Amino acid replacements in a minibinder for a phosphate/phosphite/phosphonate ABC transporter substrate-binding protein

Target, a phosphate/phosphite/phosphonate ABC transporter substrate-binding protein from Burkholderiales: MVGFRRPNGNVLSGDQNLSLPNGNVRRRLLTAGVAAVGARVAPAWSREADQATLRIGTTAVFLDNQLQLLDIWRADLQATLGQAVQFVQRRSYREIVELLLRGHIDAAWICGYPYVLNSNQLRLVAVPQYKGAPLYCSYLIVPDSDQKTKAITRLEDKVFAYSDPLSNSGFLIPRTELLARHEDPSTFFRKSFFTFAHRKVVQAVAAGLADGGAVDSYVWDTIIAQFPAWASGARKVWQSPEYGFPPLVARKEMPASTFDALNAALLQMHERNDGRMILGRLALDRFVNGTDSLYDGIRKLNQTAGASTLAAEADSMSAK

Starting binder: MKEFASVEDAIEFYAEHSGDEDAKDLIYKYQEGSEEETKEVFKELREFLRETDDDILEKLFSE

The two are predicted to dock like this:
Amino acid sequence: MVGFRRPNGNVLSGDQNLSLPNGNVRRRLLTAGVAAVGARVAPAWSREADQATLRIGTTAVFLDNQLQLLDIWRADLQATLGQAVQFVQRRSYREIVELLLRGHIDAAWICGYPYVLNSNQLRLVAVPQYKGAPLYCSYLIVPDSDQKTKAITRLEDKVFAYSDPLSNSGFLIPRTELLARHEDPSTFFRKSFFTFAHRKVVQAVAAGLADGGAVDSYVWDTIIAQFPAWASGARKVWQSPEYGFPPLVARKEMPASTFDALNAALLQMHERNDGRMILGRLALDRFVNGTDSLYDGIRKLNQTAGASTLAAEADSMSAK
Amino acid sequence: MKEFASVEDAIEFYAEHSGDEDAKDLIYKYQEGSEEETKEVFKELREFLRETDDDILEKLFSE
Repeated sequence: MVGFRRPNGNVLSGDQNLSLPNGNVRRRLLTAGVAAVGARVAPAWSREADQATLRIGTTAVFLDNQLQLLDIWRADLQATLGQAVQFVQRRSYREIVELLLRGHIDAAWICGYPYVLNSNQLRLVAVPQYKGAPLYCSYLIVPDSDQKTKAITRLEDKVFAYSDPLSNSGFLIPRTELLARHEDPSTFFRKSFFTFAHRKVVQAVAAGLADGGAVDSYVWDTIIAQFPAWASGARKVWQSPEYGFPPLVARKEMPASTFDALNAALLQMHERNDGRMILGRLALDRFVNGTDSLYDGIRKLNQTAGASTLAAEADSMSAK
Repeated sequence: MKEFASVEDAIEFYAEHSGDEDAKDLIYKYQEGSEEETKEVFKELREFLRETDDDILEKLFSE
């Protein structure tokens, strides 16, 4: 799963500009493309324009040049597909999944956990290959001052940072690691919180706000390679088994011709100069086809955790 | 309370217990602030997040 920050403000298309998780404040996130919004919530009036523009949901990546990279990628996809393309970024996986399932975006790059939860309504378009395989894992990180912790069980009664409630690497894995060791994740830590970005988990641990945190291995490795100052003060101490890399998915309602074109455009990125440059900046080898079974490990984690138990915990944490 | 839904929720809870009216300012610093401003917010939260419920109740009832 790629570590994310919220995108720029979006093209106005009625209610679809629901980048409302404000908190205020994120960096401006990329939105581009042709606005086809003339009216509030008049969905029938804009269908041709919406069908002509392919909208792809993403969560923010932790790079200063992320907006430029997304615009370069948008332009490459648009040129390759012969169809207008717009990236739509949001802070949380829940927001992206809601837009996707409601048909406000056509495809999304998401974690495997929300894919597993919604796989009866989604299709796998393509999976990134990272360091030779379409796989990644969860890293446990701690402050540099902690020279003793080697496993999450050593963080009893400490402060822990999660990324997103729908993150495999930043939530599901650390919770199921505790459950497998007969610990109750709802009581194990002194305090915990969600940052809604893997980069912010790294920041919280590096600055000593959290005593440990769980992050996407791809995001951690990319930060170390490209922005080492962001991880100064944190170190990796443990990693999980491997799981299917965060996929690009589409609604099942996507027309077959559009699906096939998007699939082919992604699979062929490594065969063209602009595609190789984009893949290099994303720190990915290429896109490959995926199968649903690639995500069976995440299904098993979800079954172990009990979906209703995690939902009850999320509801409890949202109640004020 | 052991699990916060967000850092912003933790900041709000901190502000209520500190008697500090600056929750919105702290949230803004966390979300939009410089690296130094973010570190200042984290410094204020760090001790609070390590307090137990008993510690918090003791402070509320003591002079």

All structures and binding outcomes here are computed predictions, not measurements.

1. The binder bearing K2N, Q31N and R50Q likely forms a complex about as tight as the starting design, which remains the parent sequence. N2 adds hydrogen bonds to the backbone of target S186 and F189, and N31 reaches target K200. Q50 trades a salt bridge with target D211 for a hydrogen bond and leaves target V159, G208 and L209. Gains and losses may cancel.

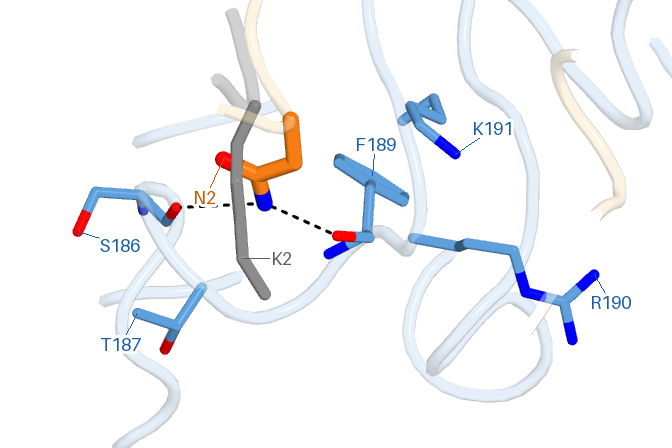
K2N near target S186, F189 and K191, with the old side chain gray, the new one orange and target residues blue. Only one of the repeated predictions is pictured each time, with dashes for its possible hydrogen bonds; the text follows the consensus of the predictions, so the two can differ.

2. Judged against the parent sequence, the K2E, S6A, E8L, Y30F mutant has a far looser predicted hold. No reliable pose emerges. Leucine cannot keep E8's salt bridge with target R91, but any of the replacements could be responsible.

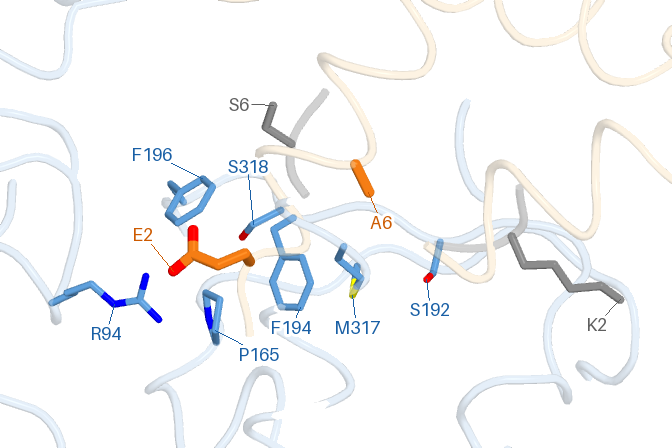
K2E and S6A overlaid on the parent pose, near target S192, F194 and F196.

3. With D9F, predicted binding worsens. D9, in helix 1, only grazes target K320, and phenylalanine finds no lasting partner. The binder shifts, pulling its L49 and R50 away from target V159, so the cost may be indirect.

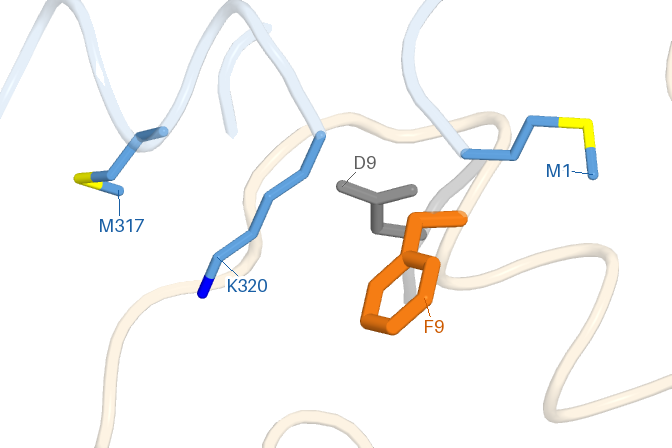
D9F with target M1, M317 and K320.

4. Consider F42Y. Relative to the parent sequence, predicted affinity is sharply lowered. F42, in helix 3, rests against target Q203, A207 and L209. Tyrosine keeps these contacts and adds a hydrogen bond to the backbone of target K200, but the binder moves and its R50 and E51 lose contacts. Accommodating the hydroxyl may unseat the rest of the helix.

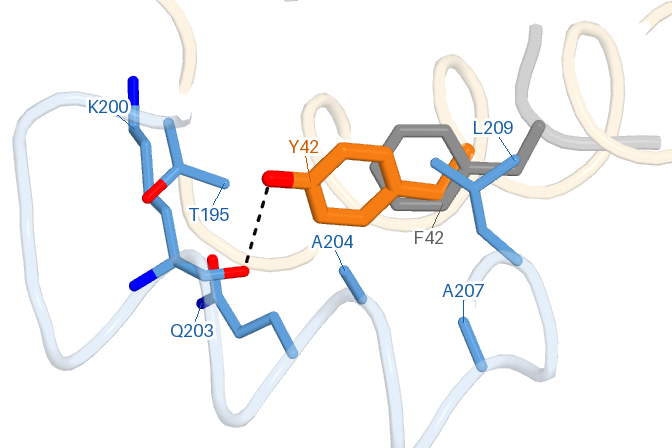
F42Y among target K200, Q203, A204, A207 and L209.

5. Following L49Y, the modelled complex is much less stable. L49, also in helix 3, nestles among target V159, K191, F193 and L209. The mutant has no dependable pose, suggesting that this largely nonpolar site suits leucine better than a bulky, polar-tipped ring.

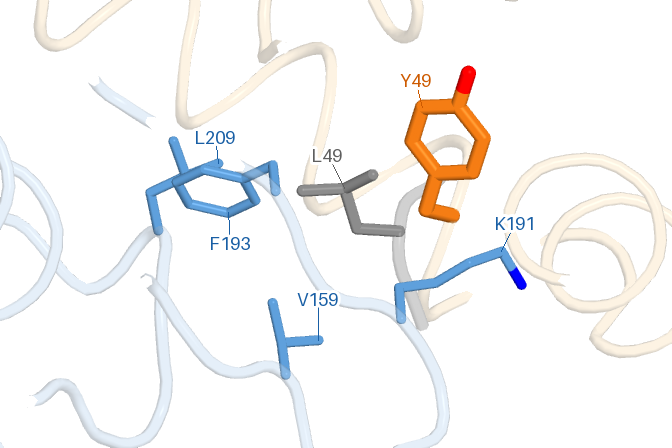
L49Y overlaid on the parent pose, among target V159, K191, F193 and L209.

6. Swapping in E32A is expected to give a stronger binder, and this mutant becomes the parent sequence. Neither residue at this helix 2 position touches the target consistently, so contacts do not explain the gain. Alanine may simply favor the helix.

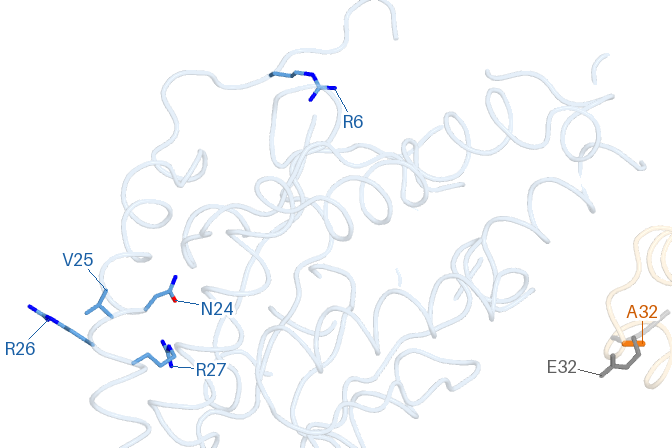
E32A with target R6, N24, R26 and R27.

7. The binder bearing D9E, S18K, E35D and K39T likely forms a tighter complex than the parent sequence, and all four replacements are carried forward. In helix 3, E35 only brushes target A229, whereas the shorter D35 hydrogen-bonds to target Q203 and W230. T39 lightly touches target A207, while E9 and K18 have no regular partners. D35 is a plausible contributor, though its effect is not isolated.

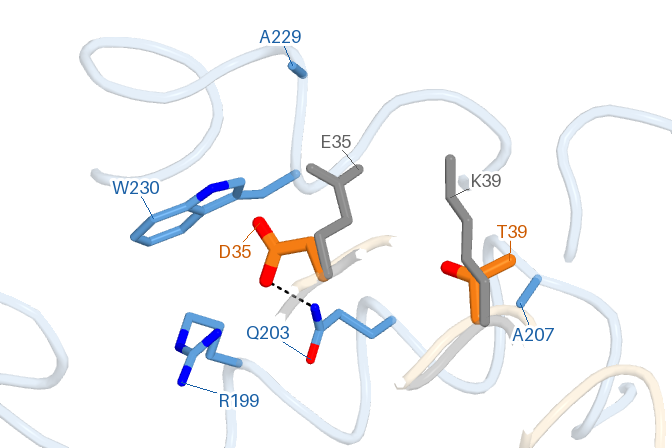
E35D and K39T near target R199, Q203, A207 and W230.

8. Judged against the parent sequence, the A5N, T38V, D53P mutant has a much looser predicted grip. V38 gains packing against target K200 and Q203, while N5 stays peripheral and P53 makes no lasting contact. The pose shifts, separating binder F42 from target A207 and binder L49 from target V159. Proline might strain the loop after helix 3, but the cause is unresolved.

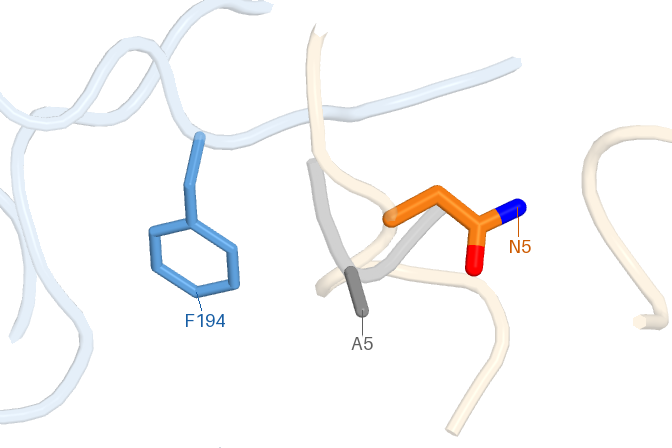
A5N beside target F194.

9. With M1L, Q31V, R46T and L49N, predicted binding worsens greatly, and the model finds no convincing pose. M1 and Q31 are marginal contacts, so helix 3 is the likelier source. Threonine is probably too short to copy R46's hydrogen bond to the backbone of target G208, and asparagine puts a polar group into L49's nonpolar site.

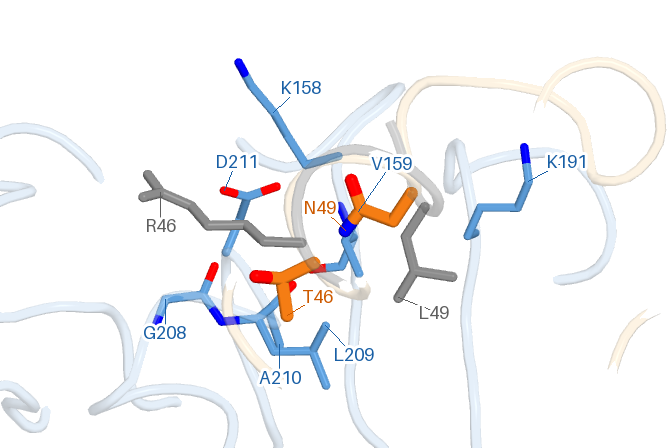
L49N and R46T overlaid on the parent pose, near target V159, K191, G208 and L209.

10. Consider E16K, R50H and T52I. Predicted affinity is raised, and this mutant becomes the parent sequence. H50 gives up arginine's bonds to target D211 and G208 but retains contact with target V159, R190 and L209. The backbones of binder E51 and I52 now hydrogen-bond to target R190, while K16 has no steady partner. The end of helix 3 may sit better, though no single replacement can take the credit.

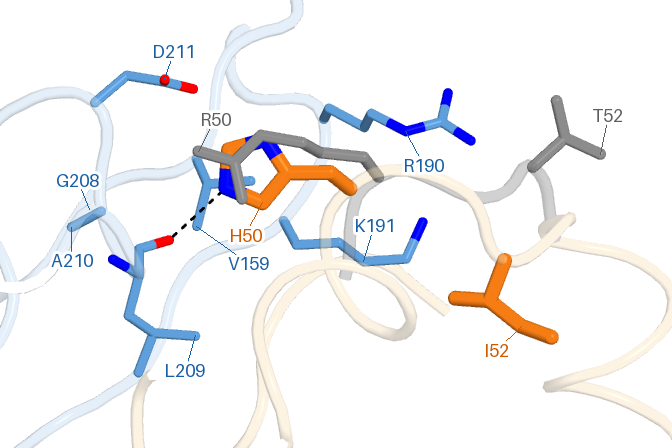
R50H and T52I near target V159, R190, L209 and D211.

11. Following A5N, E51N and S62N, the modelled complex is about equally stable, and the parent sequence is kept. N51 preserves the hydrogen bond to target R190, understandably, since it uses the binder's backbone. N5, like alanine, skims target F194 and F196, and position 62 stays clear of the interface. This tolerance suggests that A5N alone did not cause the decline in mutant 8.

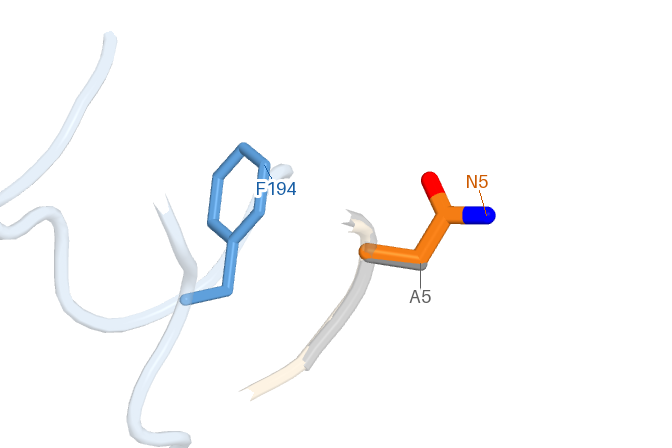
A5N beside target F194, with the parent binder overlaid on the new pose.

12. Swapping in F42M, R46K, L49Y and E51D is expected to leave a far weaker binder. M42 loses target A207, K46 lacks arginine's hydrogen bond to target G208, and D51 lets go of target R190. Y49 does pack against the target here, but tyrosine was already costly on its own. Similar chemistry does not guarantee the same fit.

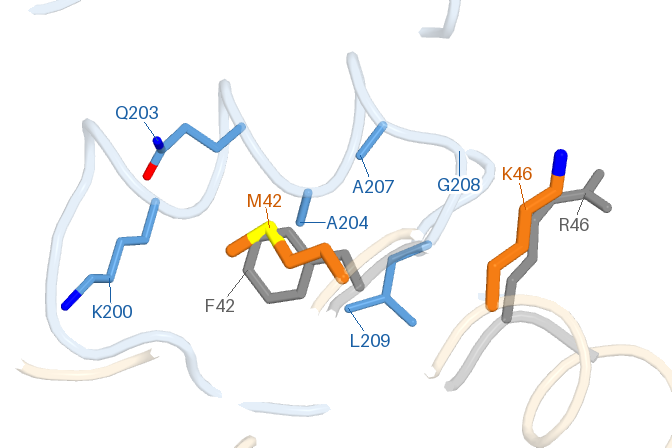
F42M and R46K near target K200, Q203, A207, G208 and L209.

13. The binder bearing F4M, S6K and E51L likely forms a much looser complex than the parent sequence. In the N-terminal loop, M4 keeps the backbone pairing with target S192 but loses phenylalanine's packing against target F193. K6 gains contacts with target F196 and K320, yet brings a positive charge near target R91. L51 loses the hydrogen bond to target R190. Each change could contribute.

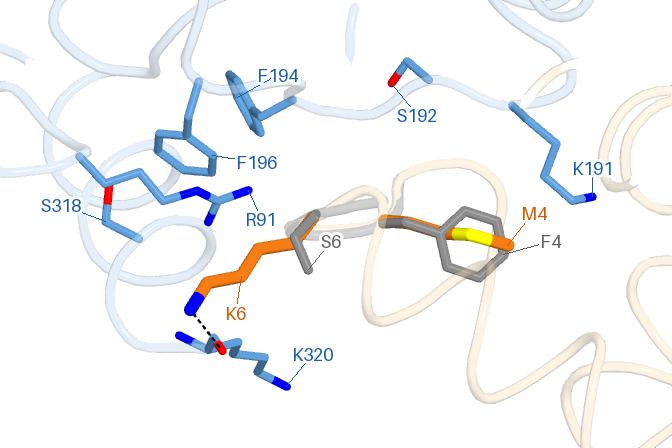
F4M and S6K near target R91, K191, S192, F196 and K320.

14. Judged against the parent sequence, the R46I mutant has a far looser predicted hold. R46 lies against target G208 and L209 and donates a hydrogen bond to the G208 backbone. Isoleucine's side chain cannot donate one, and it ends up against target K200 in a shifted pose. Arginine's reach and polar tip apparently help position helix 3.

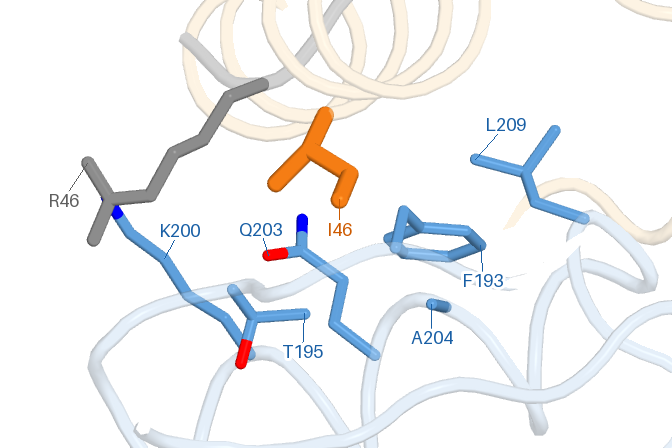
R46I with target F193, K200, Q203 and L209, with the parent binder overlaid on the new pose.

15. With M1F, F4Y, F42V and D54E, predicted binding worsens severely, leaving no trustworthy pose. Valine offers less surface than F42, tyrosine adds a hydroxyl where F4 meets target F193, and glutamate lengthens the side chain that forms a salt bridge with target K191. Their effects cannot be separated.

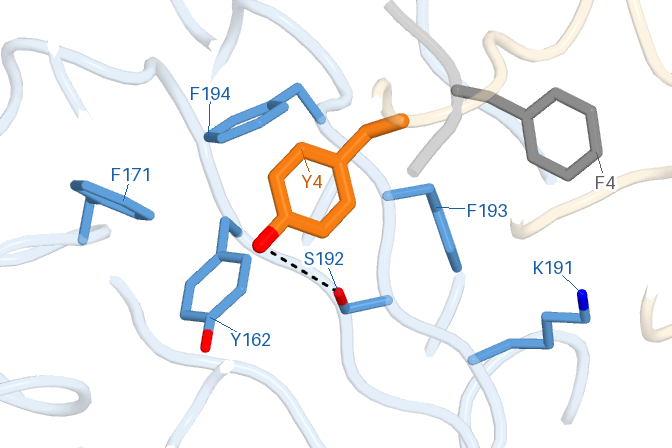
F4Y near target Y162, F171, S192 and F193.

16. Consider K2N, F4Q and D35W. Predicted affinity is greatly lowered. Binder positions 2 and 4 both lose their backbone pairing with target S192, and Q4 does not pack against target F193. W35 lies against target Q203 and W230 but forfeits the salt bridge that D35 makes with target R199 in the parent sequence. Since K2N was tolerated in mutant 1, the other replacements are likelier causes.

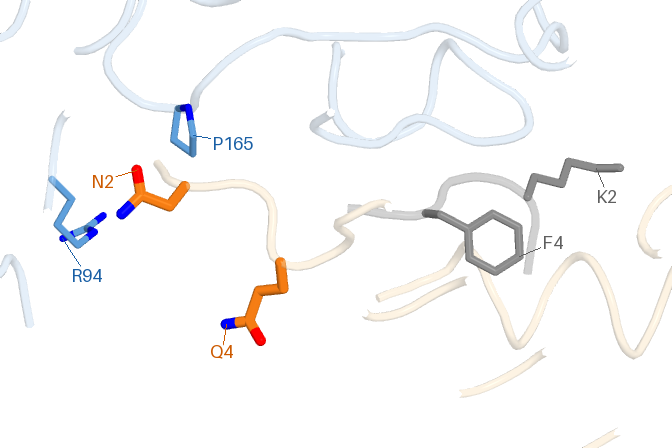
K2N and F4Q with target R94 and P165, with the parent binder overlaid on the new pose.

17. Following M1F, Y30F, L49K and I52V, the modelled complex is far less stable, and the binder docks differently. F30 loses tyrosine's contacts with target T195 and K200. K49 forms a salt bridge with target D211 but abandons target F193. F1 remains marginal, and the backbone of V52 bonds to target K191 instead of R190. The new charge pair seems insufficient to offset the losses.

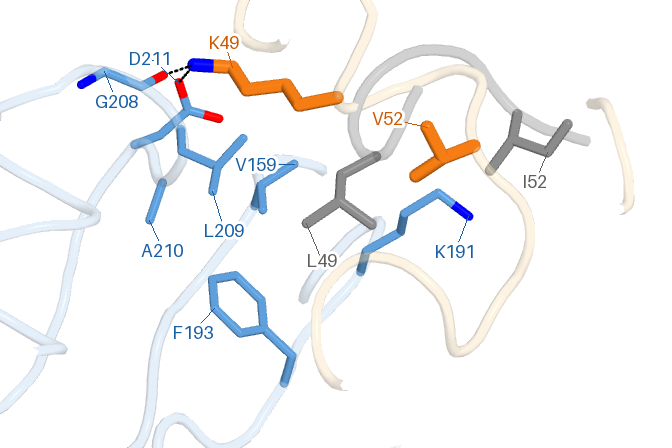
L49K and I52V near target V159, K191, F193, L209 and D211.

The best design is mutant 10, predicted to bind far better than the start. It carries D9E, E16K, S18K, E32A, E35D, K39T, R50H and T52I.

Final binder: MKEFASVEEAIEFYAKHKGDEDAKDLIYKYQAGSDEETTEVFKELREFLHEIDDDILEKLFSE

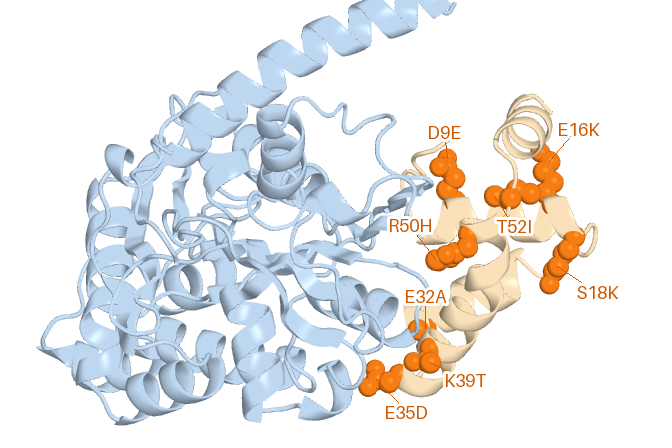
The final complex, with the target pale blue, the binder pale orange and side chains that differ from the start as orange spheres.

The predictions favor a binder whose K2, F4 and V7 pair through their backbones with the target strand at S192 and F194, with F4 and V7 packing against target F193. Helix 3 supplies the other main grip: phenylalanine at 42 against target Q203, A204, A207 and L209, arginine at 46 reaching the target G208 backbone, and leucine at 49 against target F193 and L209. Single replacements support these three preferences most directly.

Around this core, the favored design pairs acidic binder residues E3, E8, D35 and D54 with target R175, R91, R199 and K191, respectively. Binder Y30 hydrogen-bonds to target T195, and the backbone at binder positions 50 to 52 engages target R190, with no apparent need for a salt bridge to target D211. The predictions argue against tyrosine at binder position 42 or 49, isoleucine at 46 and phenylalanine at 9. With less certainty, they also disfavor replacing F4, putting polar residues at 49, or adding a local contact at the price of shifting the whole binder.